# Tuning a minibinder against D-lyxose ketol-isomerase

The target is a bacterial D-lyxose ketol-isomerase: MIKFEEFKEVCQKSIKMIEEAGILLTQDDKKKMTAADFGLNHIKKEGVQILTMFQTGRIAGKILVLLPNQTEPEHWHPTVGDDPGKEEVIRAISGELYFYIPGENTMKHGFIVDDKDDCYTMRNEIVMNPGDQLELPAGTKHWFQAGEKGAVMYSFSTTVTDLNDQFTDPNIVRDTIIEEAPSSAY

The starting minibinder is: RRKLDEDDEDELKLYERDDGSWKLLVNANDIELPDVRLSPNFGDGAIYLLFRAPTKEDVFARAERFLNR

Folding the sequences together gives this model.
Amino acid sequence: MIKFEEFKEVCQKSIKMIEEAGILLTQDDKKKMTAADFGLNHIKKEGVQILTMFQTGRIAGKILVLLPNQTEPEHWHPTVGDDPGKEEVIRAISGELYFYIPGENTMKHGFIVDDKDDCYTMRNEIVMNPGDQLELPAGTKHWFQAGEKGAVMYSFSTTVTDLNDQFTDPNIVRDTIIEEAPSSAY
Amino acid sequence: RRKLDEDDEDELKLYERDDGSWKLLVNANDIELPDVRLSPNFGDGAIYLLFRAPTKEDVFARAERFLNR
């Protein structure tokens, strides 16, 4: 659950970070900026800000923003019907970005949120400098985190519903609930 | 001006809580407000606005006031 003012704040901060990274946004693009807290109730800790640039029947392009030290929880894109699952390519644009994928534990720069070791099991660290690219085959378990400067990245993918995404943390939900601020209008 | 229909189960989820207060979730997919446009988060997840009030009438009035600002 996100308070309405916090939802606006993280979206506005993310728009600023995108523009400072040199990406042109129209007014219509800025209105499409959104955010997810995965039902974990602390968006600046575990969350992501998203701008979908395009989505067709076959391909999608998104800008993802992580605020300073923000983490997107561990997940994977499963097979959906006859589709083998979302194939994704991440391109780092600005800031400090760390991906964690299957492999040897090489974790050096990132950290485990709130000692949630059972929720963040991938420890093979890929440091993504601006311009670096990472291909994520369908079914690849991953999580990612920004450093102190935050991070801006592109995500290009096949068009597959995220509704079937699987998360390691059992408390995660896909729906975003925005709480209207308490009112004394009555 | 929007009017909310309590029988519209596709747009609303309405709950009376154990303490007698009321909670209303309004589907906010593709809602334009003066300062923000709400759209689905990534994927097919829904966006809801959550309202709380002491009575059923008050929770609907609060939601309608917010949506019509």

All structures and binding effects here are a model's predictions, not measurements.

## The binder's strands, helix and central loop

Round 1 tries R37T, and the modelled chance of binding holds steady. On the binder's fourth strand, threonine rests against target K31 just as arginine does, so this contact seems not to need a long, charged side chain. The starting design remains the baseline.

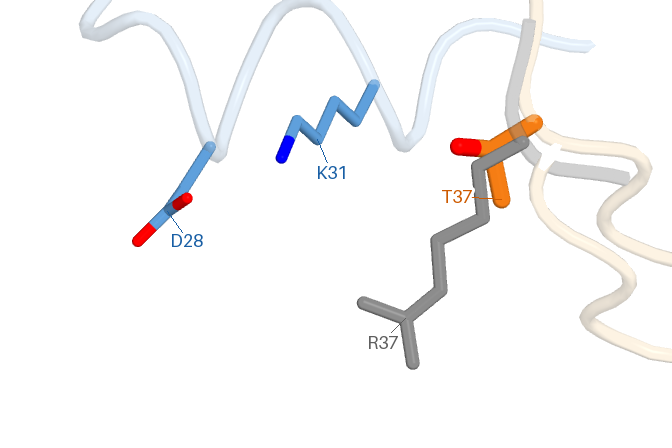
R37T near target D28 and K31, with the old side chain gray, the new one orange and target residues blue. The close-ups each come from a single predicted structure, whose polar contacts are dashed; only those that persist from model to model count as bonds in the text.

In round 2, R62L makes binding less likely, by the model. From the binder's helix, arginine lies along target E180, P182 and S183, forming a salt bridge with E180 and a hydrogen bond to the A181 backbone. Leucine trades all this for contact with target Y186, apparently a poor exchange.

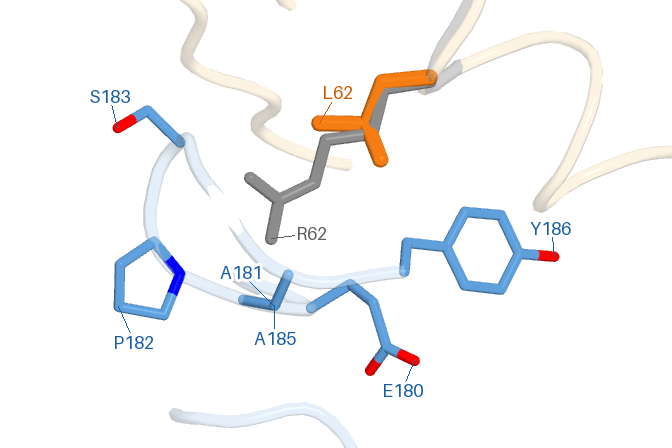
R62L beside target E180 to S183 and Y186.

Round 3 combines N41H+F51K+R69N, which the model finds far less likely to bind. In the baseline, binder N41 hydrogen-bonds to target T176, F51 leans on target E180, and R69 sits near the like charge of target K8. The variant cannot be placed reliably, so contacts cannot identify the cause.

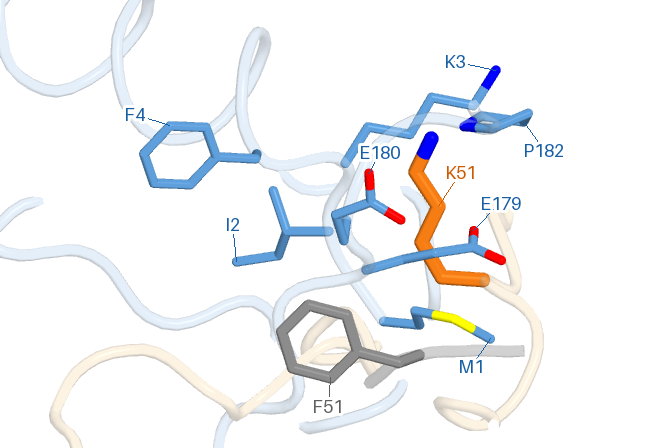
F51K laid onto the earlier design's pose, near target F4, E179 and E180.

Round 4 tests N41P, and predicted binding becomes more likely. This loop position gives up its hydrogen bond to target T176 and nestles against A35, A36 and T176. Binder S39 also gains a backbone hydrogen bond to target T34, while binder I47 reaches target F7 and T176. Proline restricts the backbone, which may hold the loop in a shape that fits. N41P joins the baseline.

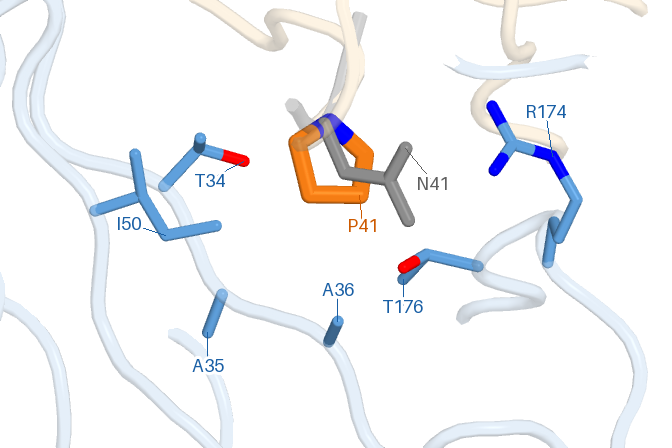
N41P among target T34, A35, A36 and T176.

## Hydrophobic contacts and outlying loops

With L38A in round 5, the model rates binding far less likely. Leucine on the fourth strand meets F7 on a target helix, whereas alanine makes no lasting contact. Binder I47 also loses target F7 and T176, suggesting that the leucine supports a small hydrophobic cluster.

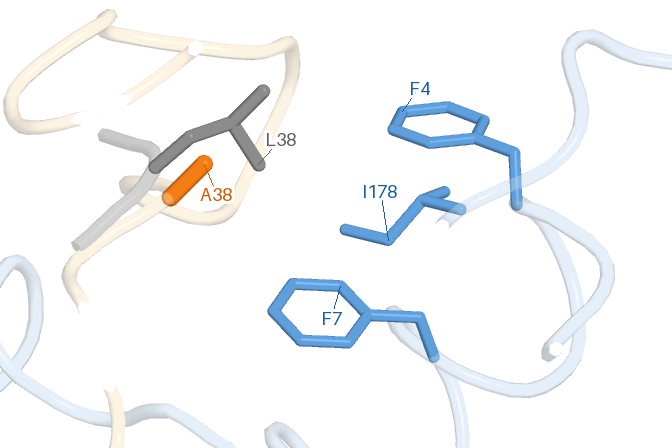
L38A facing target F4, F7 and I178.

Round 6, E11V, leaves the predicted odds of binding about the same. Neither side chain at this loop position keeps in touch with the target, which probably explains the indifference. The mutation is not kept.

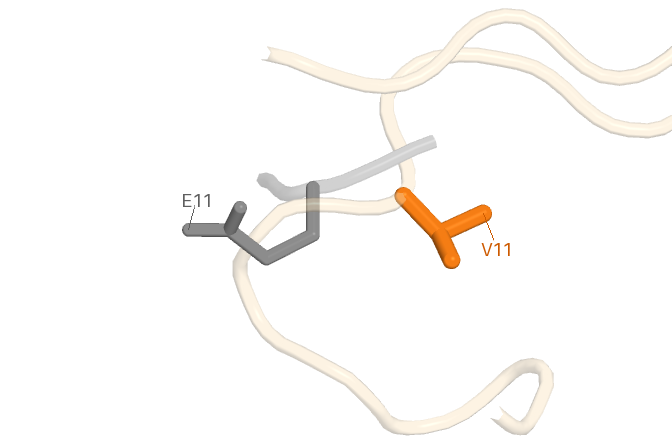
E11V, with no target residue close enough to draw.

Round 7 brings E9P+L50K+T55S and is about as likely to bind as the baseline, by the model. Binder positions 9 and 55 make no stable target contact. On the fifth strand, K50 preserves leucine's backbone hydrogen bonds with target I178 and E180 and still touches M1 and I177, plausibly through its long hydrocarbon stem. The baseline is unchanged.

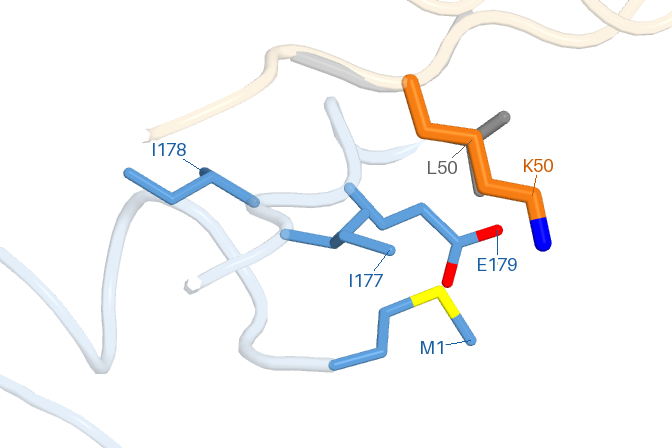
L50K alongside target M1 and I177 to E179.

## Around the target's C-terminal stretch

Round 8 tries L25A+D44M+R62V, and the modelled likelihood of binding drops sharply. Binder position 25 loses its faint touch on target I177. Methionine at 44 abandons hydrogen bonds to target T161 and D162 for contact with A36 and F38. Valine at 62 loses the salt bridge to target E180 and lies against A185 and Y186. The lost polar links may matter, but the three effects cannot be separated.

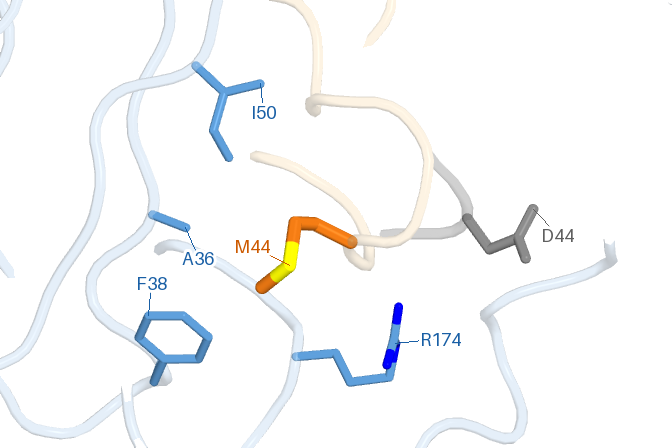
D44M near target A36, F38, I50 and R174, with the old binder laid onto the new pose.

R62W, in round 9, makes no real difference to predicted binding and is not adopted. Tryptophan cannot form the salt bridge, but it covers target E180, A181 and P182 and hydrogen-bonds to the E180 backbone. Set beside leucine's result, this suggests that reach and hydrogen bonding can stand in for charge.

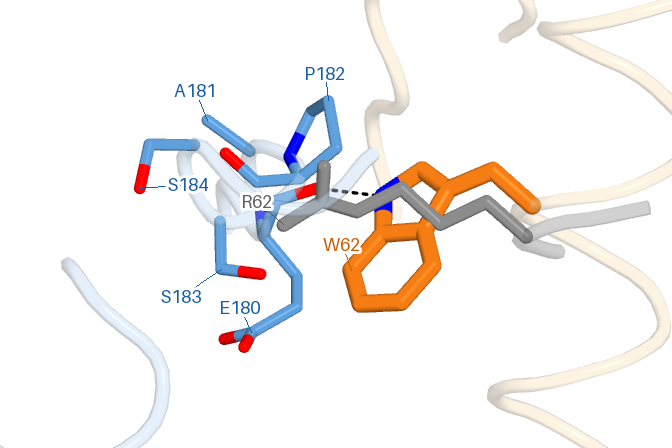
R62W against target E180 to S184.

Round 10 makes R62N+F66M+R69I, a design less likely to bind in the model's view. The short asparagine leaves target E180 and P182 and only grazes Y186. Methionine at 66 keeps target F4 but exchanges E180 for A181 and Y186. Isoleucine at 69 removes the like charge near target K8, yet any benefit seems outweighed.

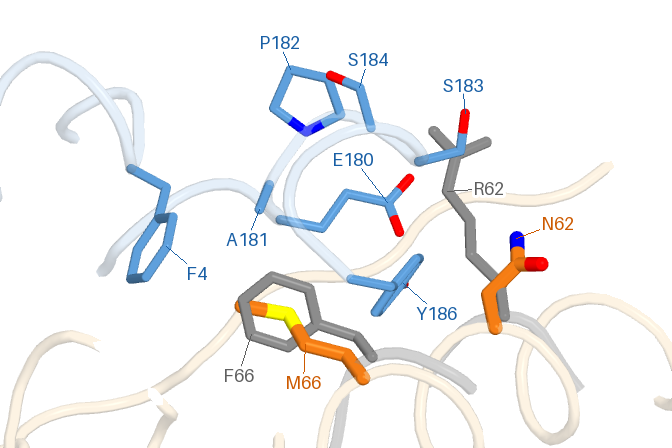
R62N and F66M near target F4, E180, A181 and Y186.

In round 11, D35E+D44N+F66H lowers the computed chance of binding. Binder position 35 swaps its salt bridge with target K8 for contact with F4. Asparagine at 44 keeps the hydrogen bond to target D162 but loses the one to T161, and histidine at 66 retains target E180 without F4. Any of these losses could contribute.

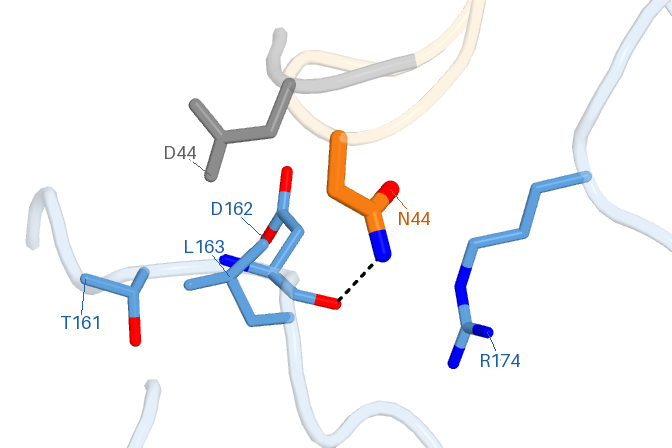
D44N beside target T161, D162, L163 and R174.

Round 12 tests L25F+L49E+L50P, and binding is predicted to be far less likely. In the baseline, binder L25 brushes target I177, L49 sits against target I178, and L50 pairs its backbone with target I178 and E180. The variant yields no trustworthy arrangement to inspect. Still, proline lacks the amide hydrogen used in strand pairing, and glutamate would put a charge against a hydrophobic side chain.

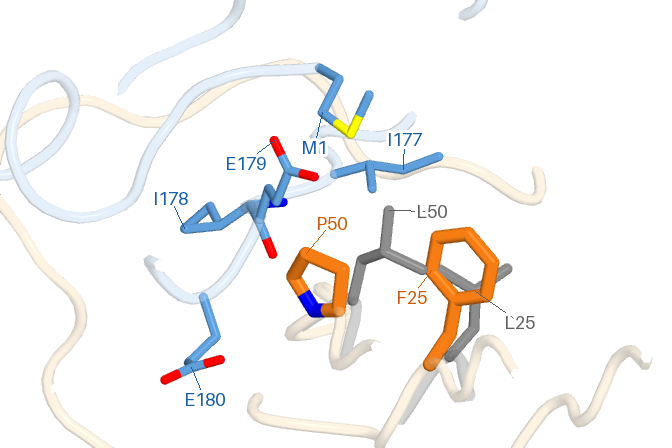
L50P and L25F laid onto the earlier design's pose, near target M1 and I177 to E180.

Round 13 tries F66L alone, which the model judges less likely to bind. Phenylalanine spans target F4 and E180, while leucine touches only A181, and binder R62 loses its packing against target E180 and P182. A large aromatic ring seems best able to bridge the two sites, consistent with methionine and histidine each holding only one.

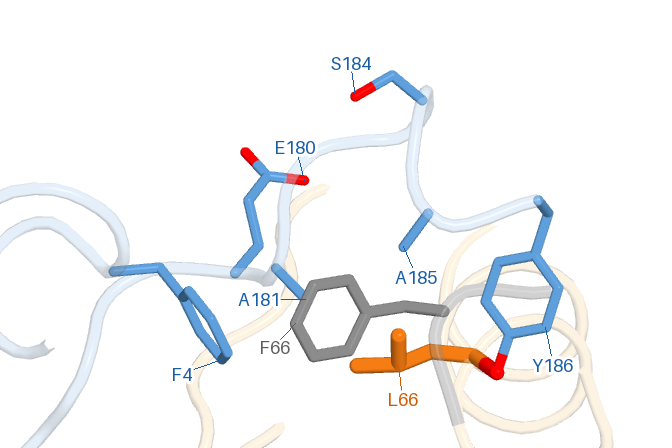
F66L near target F4, E180 and A181.

## The central loop and its flanking strands

Round 14 introduces L25K+P41N+R62K, and the predicted chance of binding falls steeply. Lysine at 25 still just skims target I177. Asparagine at 41 moves from target A35, A36 and T176 to T34 and T52. Lysine at 62 keeps the salt bridge to target E180 but loses P182. Undoing the proline probably contributes, given round 4, though it may not explain the whole drop.

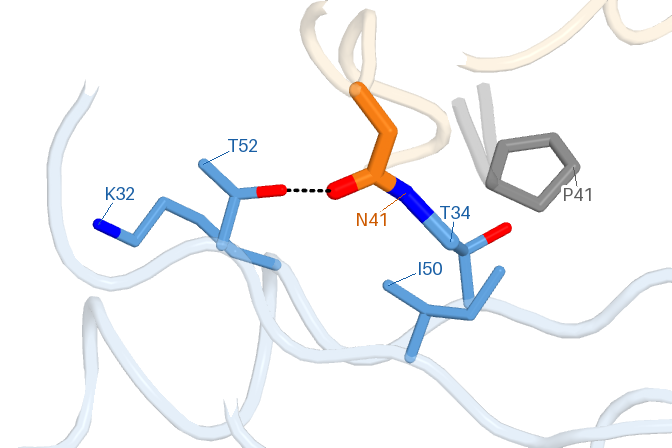
P41N near target K32, T34, I50 and T52, with the old binder laid onto the new pose.

F42D, in round 15, is less likely to bind, by the model. Phenylalanine fits among target A36, F38, I50 and R174, whereas aspartate offers only a salt bridge to R174. One charge pair apparently cannot replace a ring in this largely hydrophobic pocket.

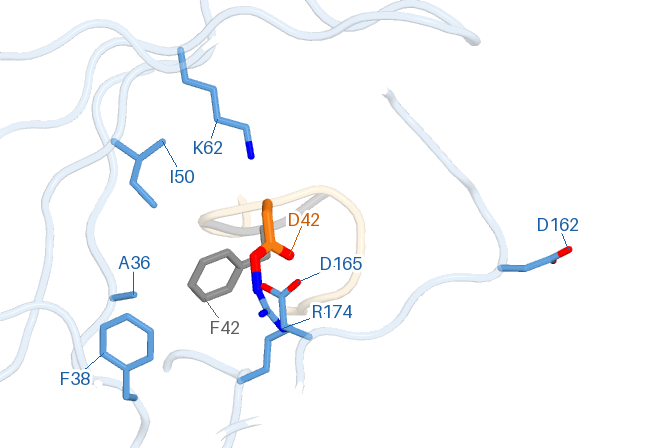
F42D among target A36, F38, I50 and R174.

Round 16 tries P40H, and the model's odds of binding go down. Proline only brushes target T34, while histidine hydrogen-bonds to the backbone of target R174. However, binder P41, F42 and Y48 lose their contacts with target T176, R174 and I177, respectively. The new bond may come at the price of unsettling its neighbours.

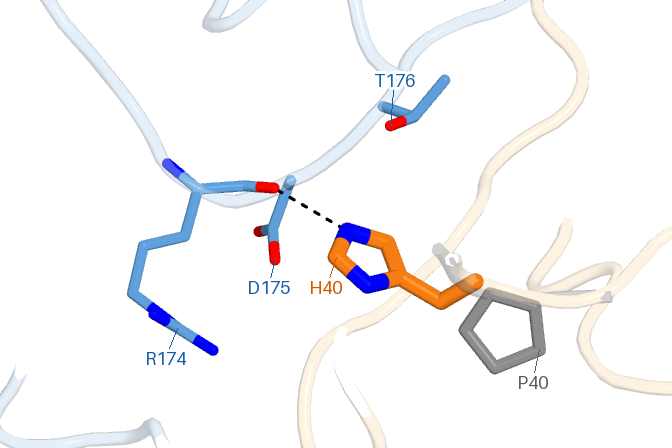
P40H beside target R174, D175 and T176.

Round 17 combines R37T+G45A+A46S, and the design is more likely to bind, by the model. Threonine stays against target K31, and serine preserves the backbone hydrogen bonds to target D175 and T176. Where glycine hardly reaches target D175, alanine at 45 settles against R174. Elsewhere, binder V36 gains target K8, while binder E32 loses its salt bridge to target K31 and P41 leaves target A35 and A36. Alanine's added contact and stiffer backbone are a plausible explanation, especially as R37T alone is neutral in round 1, but neither G45A nor A46S is tested alone. All three mutations are kept.

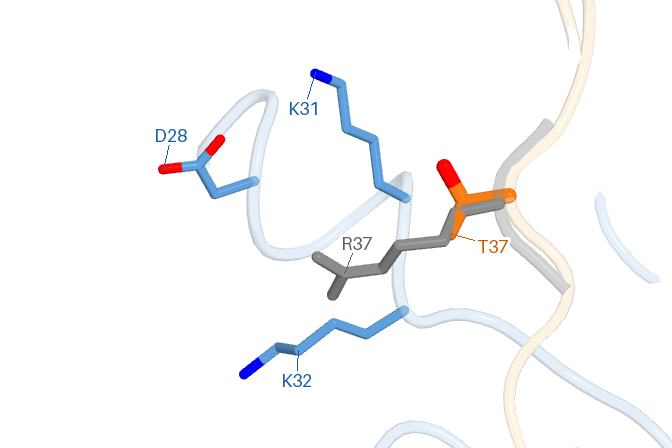
R37T near target D28, K31 and K32.

## What this target wants from a binder

The best design carries R37T+N41P+G45A+A46S and is predicted to be far more likely to bind than the start: RRKLDEDDEDELKLYERDDGSWKLLVNANDIELPDVTLSPPFGDASIYLLFRAPTKEDVFARAERFLNR

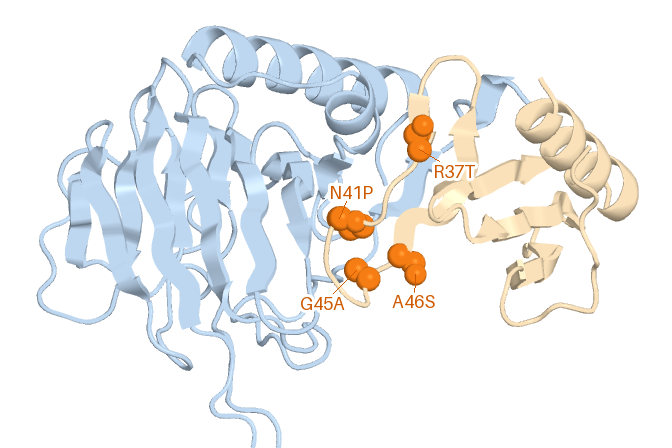
The whole final complex, with the target pale blue, the binder pale orange and side chains that differ from the start as orange spheres.

The predictions favor a binder strand, positions 46 to 50, that pairs backbone to backbone with target T176, I178 and E180. Hydrophobic anchors surround it: leucine at 38 for target F7, phenylalanine at 42 for the pocket around target F38 and I50, and phenylalanine at 66 between target F4 and E180.

Binder position 62 does best with a large hydrogen-bond donor, arginine or tryptophan, lying along target E180. The central loop favors prolines at 40 and 41, and perhaps alanine at 45. Aspartates at 35 and 44 look worth keeping for target K8 and T161, though that evidence comes only from combined mutations.

The predictions argue against shrinking the anchors, putting a charge in the hydrophobic pocket, or gaining one hydrogen bond at the expense of neighbouring contacts. Proline within the paired strand is probably best avoided too.